# Shaping a minibinder against a PIN domain protein

## The starting design

The target is a PIN domain-containing protein from Runella, possibly one domain of a longer chain, and the binder is a helical protein of 85 residues.

Target sequence: MKKAFIDTNFLIKLLNIQDPAHKNAVAYFKYFVENQIIIIVSSIAVGEYCVQGEITHLPLKNLQTLNYNILHAIKAGKCGFIAFNARKNKEITVERIVITNDVKLFAQAEIEKVTFYVTGDTKSKSIFDLLRKEAGLSYQFIDINKPLQESFGVLF

Starting binder: MSLDELYDEIVRRLDSIEDSSDEEYEELIDLAKEYADKLAGSGEDPEHAARLVDILEGYEKSGSISSAMAHLIFFVGKMKRHRRQ

Structure prediction before any mutation:
């Protein structure tokens, strides 16, 4: 069973018709639904969305929501150690807060054995690539700024 | 339009939803309202009729057209699987 893990960035783009990536977000979302790929969202991402977004806009009934647990936190700590050291050594240049937020989600996605990690956040890619190399993340990173066909090879 | 014709038109519009204008989104909502009303009135599929009514009531409260479209994508996905049985 394939699983697509979405983040706050994806949710914002899906639910804001004015976002430049909205059309792509809808296309990816429709693809996952039509192909019976389980769409997963972390309680962390829901919380981040709710800072400015309305919870009633989220189709939570149709999404698989995951609580952030102790196993996720332990893995996130290991990933954080790798990422903060890489930042200290100037191997990556992202802000500390981006690392803190992203390692939690990348770790949760790995523990939950997702197939795809789906986002439009370009800053997340450098951290993902580092952790794939150094922590062995096993899932595929999907950048929704690219058309659906580039990611999945599907003709419309 | 018949129930089947309404369903087919809704599916057709959702197949290209990512290219739709704001006006086309509103037209799709109107089609969904007509389908919900006729489906409920028919008695043929009360579970799906109720779900569609819930989606439309959620839209009236939230005012978010993009949220409504996300819910409709899920609804039609489920309907397609149901109809294949």
């Amino acid at each position: 069973m394939k699983k697509a893990f979405i983040d706050t960035n994806f949710l914002i783009k899906l639910l804001n018709i004015q976002d430049p990536a909205h059309k792509n977000a809808v296309a990816y979302f429709k693809y996952f639904v039509e192909n019976q790929i389980i769409i997963i969202v972390s309680s962390i991402a829901v919380g981040e969305y709710c800072v400015q977004g309305e919870i009633t806009h989220l189709p939570l009934k149709n999404l698989q929501t995951l609580n952030y647990n102790i196993l996720h936190a332990i893995k996130a700590g290991k990933c954080g150690f790798i990422a903060f050291n890489a930042r200290k050594n100037k191997e990556i240049t992202v802000e500390r807060i981006v690392i803190t937020n992203d390692v939690k989600l990348f770790a949760q996605a790995e523990i939950e054995k997702v197939t795809f990690y789906v986002t439009g956040d370009t800053k997340s890619k450098s951290i993902f690539d580092l952790l794939r190399k150094e922590a062995g993340l096993s899932y595929q990173f999907i950048d929704i700024n690219k058309p659906l066909q580039e990611s999945f090879g599907v003709l419309f | 339009m018949s129930l089947d014709e309404l369903y087919d038109e809704i599916v057709r519009r959702l197949d290209s939803i990512e290219d739709s204008s704001d006006e086309e989104y509103e037209e799709l909502i109107d089609l969904a309202k007509e389908y919900a009303d006729k489906l409920a009135g028919s008695g043929e599929d009360p579970e799906h009729a109720a779900r569609l009514v819930d989606i439309l009531e959620g839209y009236e409260k939230s005012g978010s057209i993009s949220s409504a479209m996300a819910h409709l994508i899920f609804f039609v996905g489920k309907m397609k699987r149901h109809r294949r049985q």

All structures and effects described here come from a structural model and, however plausible, have not been checked by experiment.

The binder's helix 4 lies across the target, with A70, H71, I73 and F74 resting on a largely nonpolar patch that includes target F29, V33 and P59. Binder S66 and S67 hydrogen-bond to the backbone of target L15 and H57, respectively. Helix 1 sits alongside, around target K30.

Each variant mutates the template, meaning the best design so far, and is compared with it.

## Helix 4 and its flanks

What happens with D15K in helix 1 and A70F in helix 4?

Prediction: The pair is strongly deleterious, and the model cannot place the binder reliably. In the template, D15 makes a backbone hydrogen bond to target K30 and lies near the like-charged target E34, while A70 rests on target F29. A phenyl ring may not fit where a methyl group sat, but the charge reversal could also be responsible.

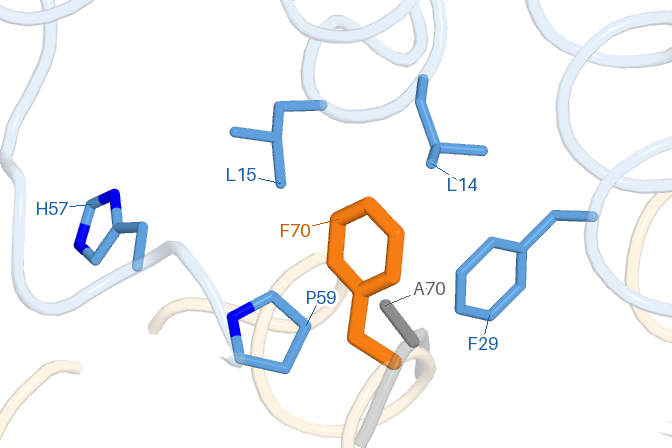
A70F near target L15, F29 and P59, with the old side chain gray, the new one orange and target residues blue. The close-ups each come from a single predicted structure, whose polar contacts are dashed; the discussion ignores those that don't recur across predictions.

How do S62A in helix 3 and S64Y in the following loop fare?

Prediction: They are strongly deleterious together, leaving no dependable pose. S62 only grazes target H57 in the template, and S64 packs against it. Tyrosine may crowd that histidine, though the two mutations cannot be separated.

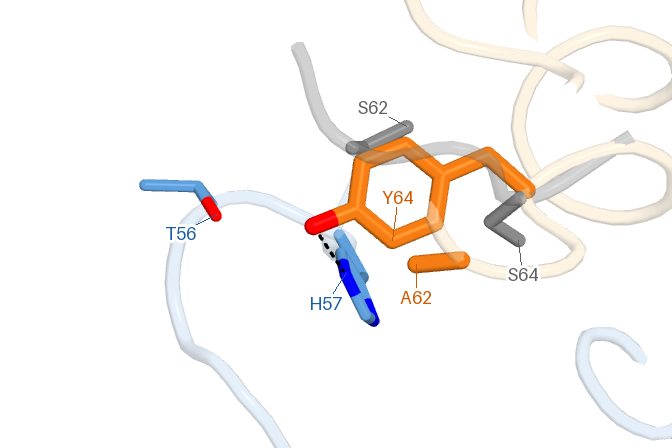
S64Y and S62A beside target T56 and H57.

What does R81M do, near the end of helix 4?

Prediction: The mutation is neutral, and the template stays. Methionine lies against target Q36 just as arginine does, suggesting that this contact needs no positive charge.

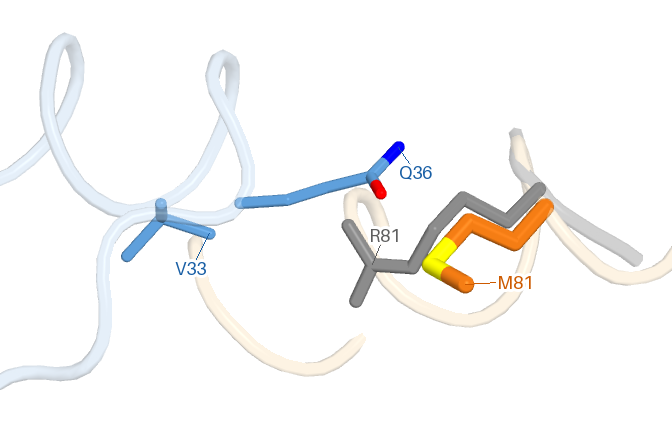
R81M with target V33 and Q36.

What about S67F, early in helix 4?

Prediction: This one is deleterious. Serine both packs on target H57 and hydrogen-bonds to its backbone, whereas phenylalanine only packs. Binder M69 gains contact with target V26, but that apparently does not make up for the lost bond.

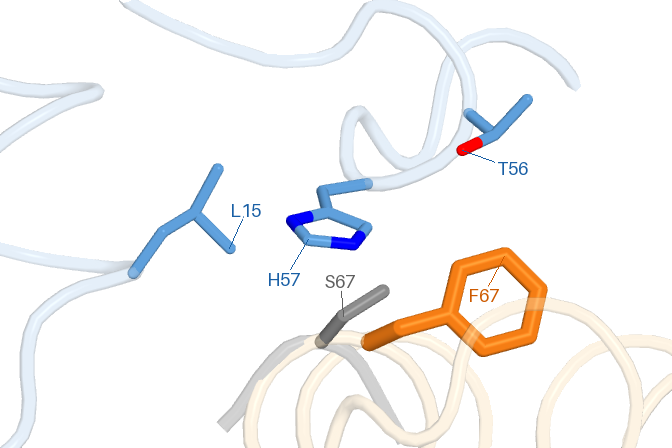
S67F among target L15, T56 and H57.

## Helices 1 and 3 and the core of the interface

What follows from E18A in helix 1 with R51Y in helix 3?

Prediction: The combination is beneficial, and both mutations enter the template. E18 packs on target K23 and V26 and forms a salt bridge with target K30; alanine rests on target A27 instead, and binder D15 takes over the salt bridge. Y51 hydrogen-bonds to target N62, where arginine has no lasting contact. Binder L14 and D15 lose their backbone bonds to target K30, and S66 loses its bond to target L15. Helix 1 seems to reseat itself, but either mutation could supply the gain.

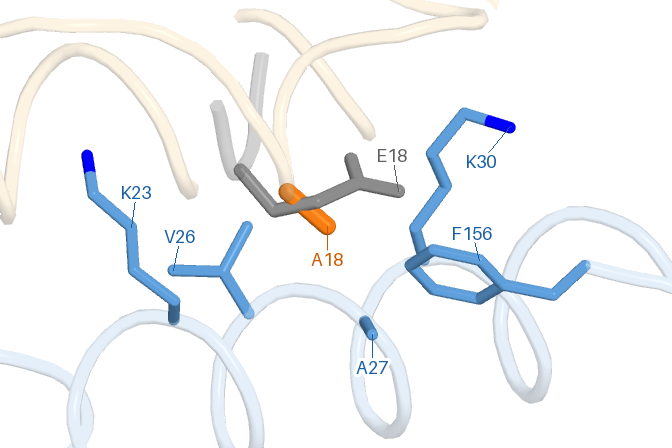
E18A with target K23, V26, A27 and K30.

How does helix 4 respond to S66Q and S67P?

Prediction: The effect is strongly deleterious, with no trustworthy placement of the binder. In the template, S66 touches target L15 and bonds to the backbone of target I17, while S67 bonds to the backbone of target H57. Glutamine needs more room, and proline lacks a hydroxyl and constrains the backbone, so either could disrupt this close approach.

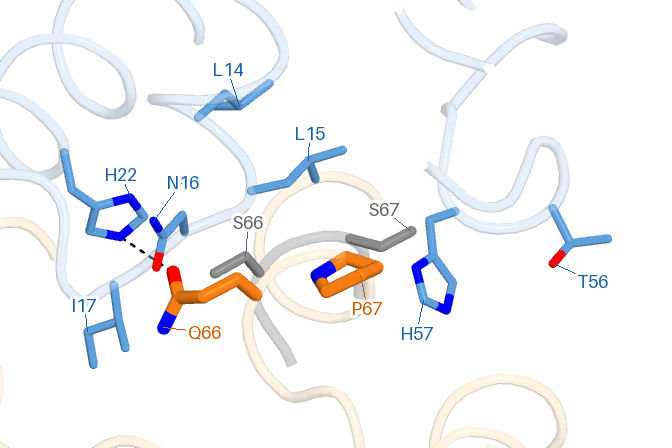
S66Q and S67P near target L15, I17 and H57.

What is the effect of S64L in the loop with F74N in helix 4?

Prediction: This variant is strongly deleterious, and its binding mode becomes uncertain. The template's F74 covers target F29, V33, N62 and L63, a mostly nonpolar surface that a small, polar asparagine would fill poorly. Leucine also adds bulk where S64 meets target H57, so the cost may be shared.

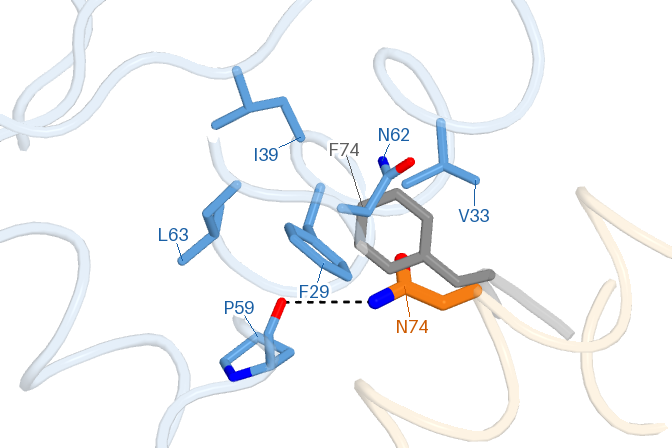
F74N facing target F29, V33, N62 and L63.

What does A70G do by itself in helix 4?

Prediction: It is strongly deleterious, and no convincing pose remains. Glycine removes the methyl group that sits on target F29 and also tends to destabilize helices. Lost packing, a looser helix or both could explain why so small a change matters so much.

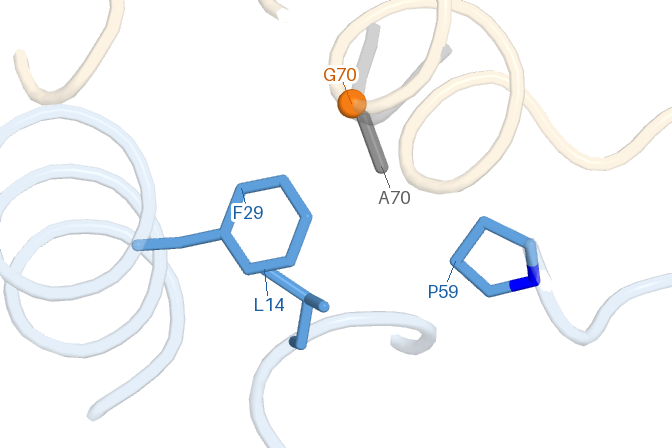
A70G laid onto the earlier design's pose, with target L14, F29 and P59.

Where does Y51F in helix 3 lead?

Prediction: The result is neutral, so tyrosine is kept. Phenylalanine loses the hydrogen bond to target N62 and only brushes that residue, while binder S66 regains its bond to the backbone of target L15. The tyrosine's hydrogen bond thus seems dispensable.

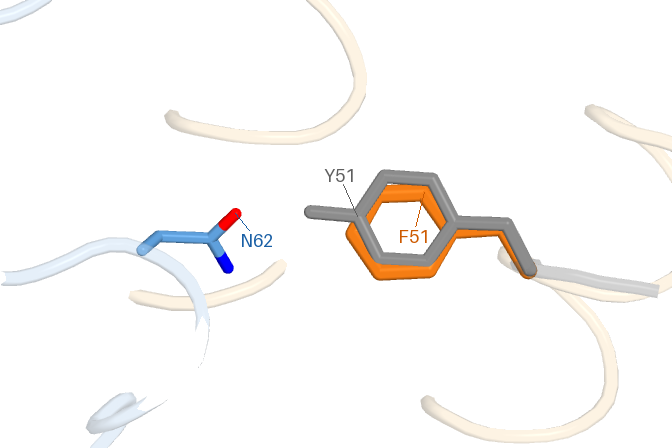
Y51F beside target N62.

## Around target L15, I17 and H22

What comes of S20W, in the loop after helix 1?

Prediction: Tryptophan is deleterious here. It trades the backbone hydrogen bond between S20 and target K23 for packing on target V26, and binder S66 again bonds to target L15. The large ring may shift the loop unfavorably despite its new nonpolar contact.

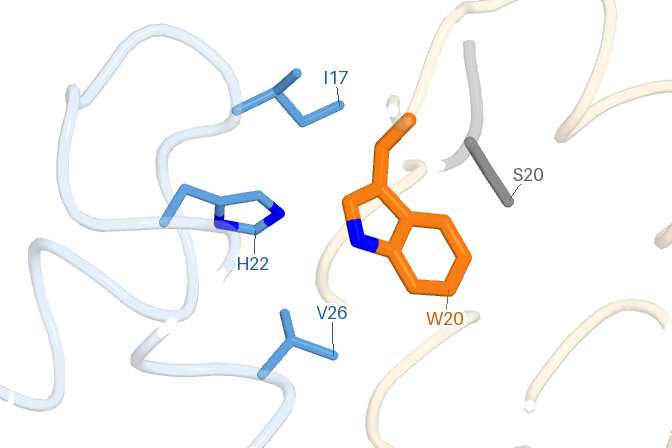
S20W with target I17, H22 and V26, the old binder laid onto the new pose.

How is S66I received at the start of helix 4?

Prediction: It is strongly deleterious, leaving the binder without a well-defined position. The template's serine fits against target L15 and bonds to the backbone of target I17. Branched isoleucine is probably too bulky for a spot so near the target's main chain.

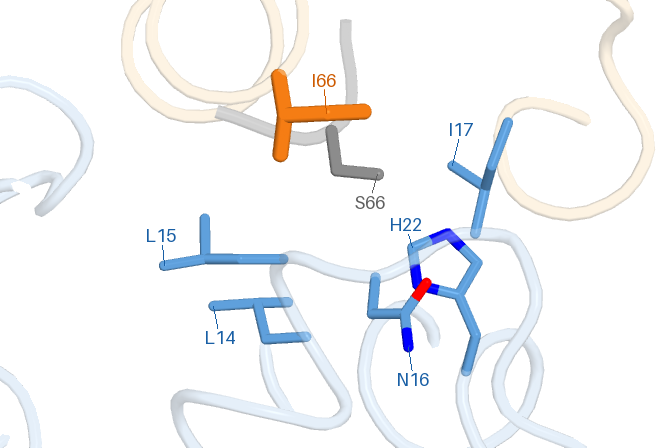
S66I near target L15, N16 and I17.

And S66A, at the same position?

Prediction: Alanine is beneficial and is carried forward. It keeps the packing on target L15 without the hydrogen bond to target I17, and binder Y25 gains contacts with target H22 and K23. Taken with the isoleucine and glutamine variants, this suggests that small size matters more here than a hydroxyl. Alanine's preference for helices may help too.

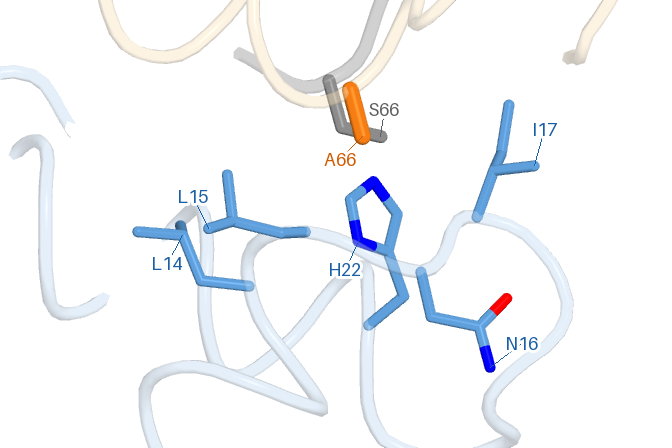
S66A near target L15, I17 and H22.

What does D22E change in helix 2?

Prediction: This mutation is beneficial and joins the template. Both acids pack on target I17, and binder A18 recovers its contact with target A27. However, D15 loses its salt bridge to target K30, S20 its backbone bond to target K23, and Y25 its packing on target H22. These contacts do not readily explain the gain; glutamate's longer reach or greater helix propensity may contribute.

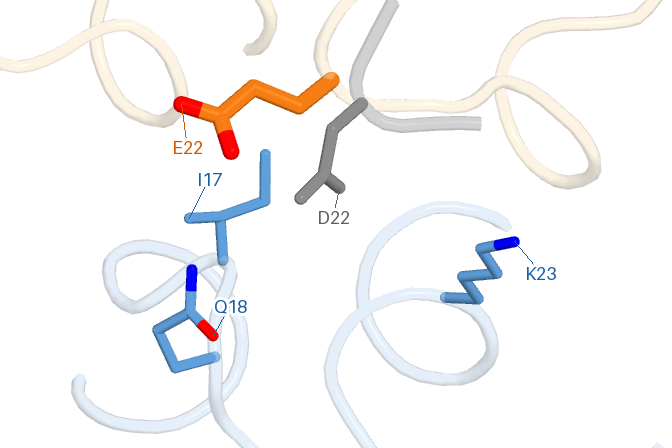
D22E with target I17, Q18 and K23.

## The nonpolar patch and its rim

How do S62K in helix 3 and F74L in helix 4 combine?

Prediction: Their net effect is neutral, and neither is adopted. Lysine packs on target T56 and H57, which serine only skims. Leucine keeps phenylalanine's contacts with target F29, V33, P59 and N62 but misses L63. Position 74 seems to accept another sizeable hydrophobic residue, although the lysine could be masking a loss.

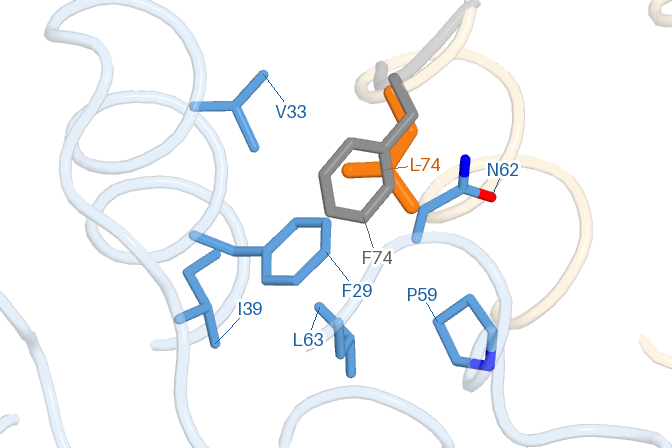
F74L facing target F29, V33, P59, N62 and L63.

What results from Y25F in helix 2 with S64A in the loop?

Prediction: The pair is deleterious. Y25 packs on target I17 and hydrogen-bonds to target H22, whereas phenylalanine holds no steady contact. Alanine at 64 still touches target H57. Nearby, binder E22 leaves target I17, binder I17 leaves target V26, A18 moves from target A27 to K23 and V26, and D15 regains its salt bridge to target K30. The tyrosine hydroxyl may anchor this region, but S64A is not ruled out as the cause.

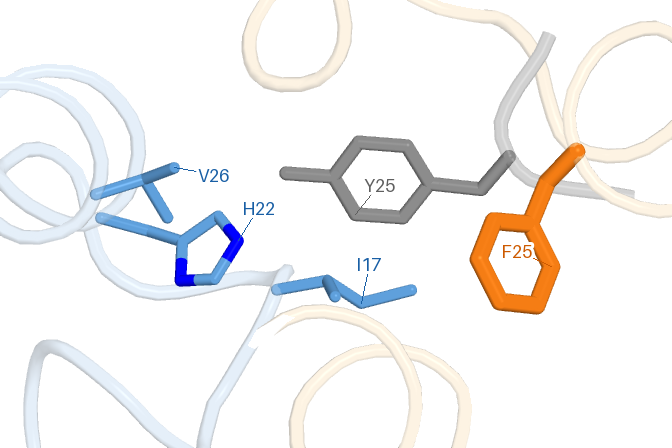
Y25F with target I17, H22 and V26.

What is the outcome of I73F in helix 4?

Prediction: The mutation is strongly deleterious. Phenylalanine keeps isoleucine's contacts with target F29, K30 and V33 and adds target V26, but binder I17 loses its own contact with that valine. The ring may wedge helix 1 away, a reminder that touching more residues need not mean fitting better.

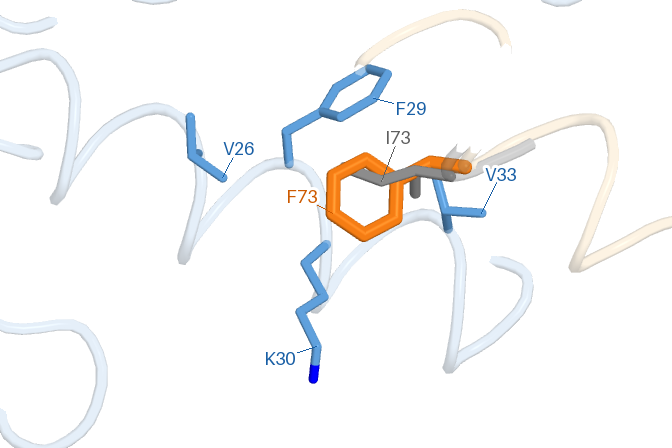
I73F against target V26, F29, K30 and V33.

What happens when D15Q in helix 1 accompanies E22D in helix 2?

Prediction: Together they are strongly deleterious. Glutamine removes the like-charge pairing of D15 with target E34 but scarcely reaches target K30. Aspartate at 22 makes only marginal contact with target I17, on which glutamate packs. Undoing the earlier D22E plausibly costs something, and an acid at 15 may suit the nearby lysine, but their shares are unknown.

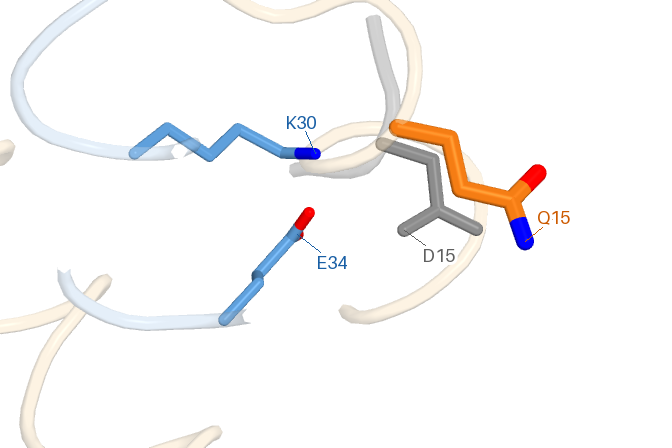
D15Q near target K30 and E34.

How does S20R in the loop fare alongside A70G in helix 4?

Prediction: The variant is strongly deleterious, and the model settles on no clear pose. In the template, S20 lightly touches target K23 and A70 sits on target F29. Since A70G alone disrupts an earlier template, it could account for this result, which says little about the arginine.

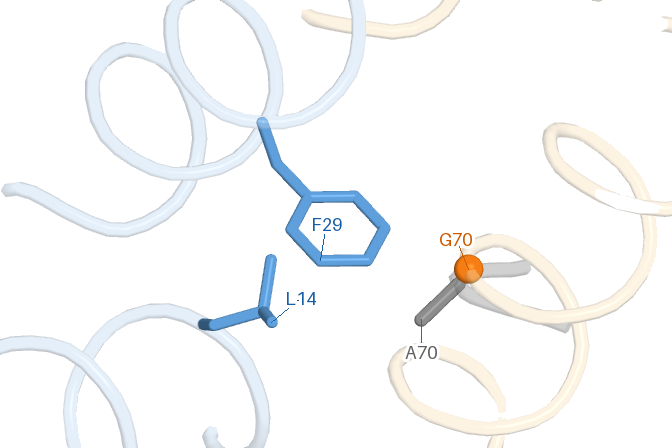
A70G laid onto the earlier design's pose, with target L14 and F29.

## The resulting design

The best design carries E18A, D22E, R51Y and S66A. It is predicted to be much better than the start, and its interface is modelled with confidence.

Final binder: MSLDELYDEIVRRLDSIADSSEEEYEELIDLAKEYADKLAGSGEDPEHAAYLVDILEGYEKSGSIASAMAHLIFFVGKMKRHRRQ

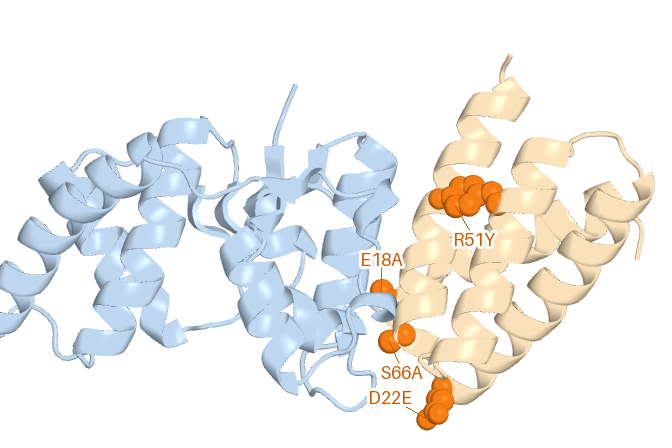
The whole final complex, with the target pale blue, the binder pale orange and side chains that differ from the start as orange spheres.

## What this target wants

The predictions favor a closely fitted helix 4 over target F29, V33 and P59. That means alanine at binder position 70, isoleucine at 73 and a sizeable hydrophobic residue at 74, either phenylalanine or possibly leucine. Near the start of that helix, they favor small side chains: alanine at 66 against target L15, and serine at 67 bonding to the backbone of target H57.

At the rim, they favor glutamate at binder 22 on target I17. Tyrosine at 25, alanine at 18, aspartate at 15 and serine at 64 are also worth keeping, though their mutations come only in pairs. Position 51 tolerates either tyrosine or phenylalanine, and 81 appears not to need its charge.

The main things to avoid, according to the model, are glycine at binder 70 and added bulk at 20, 66, 67 or 73. Variants with a ring at 70, a larger residue at 64 or asparagine at 74 also fare badly, though always alongside a second mutation.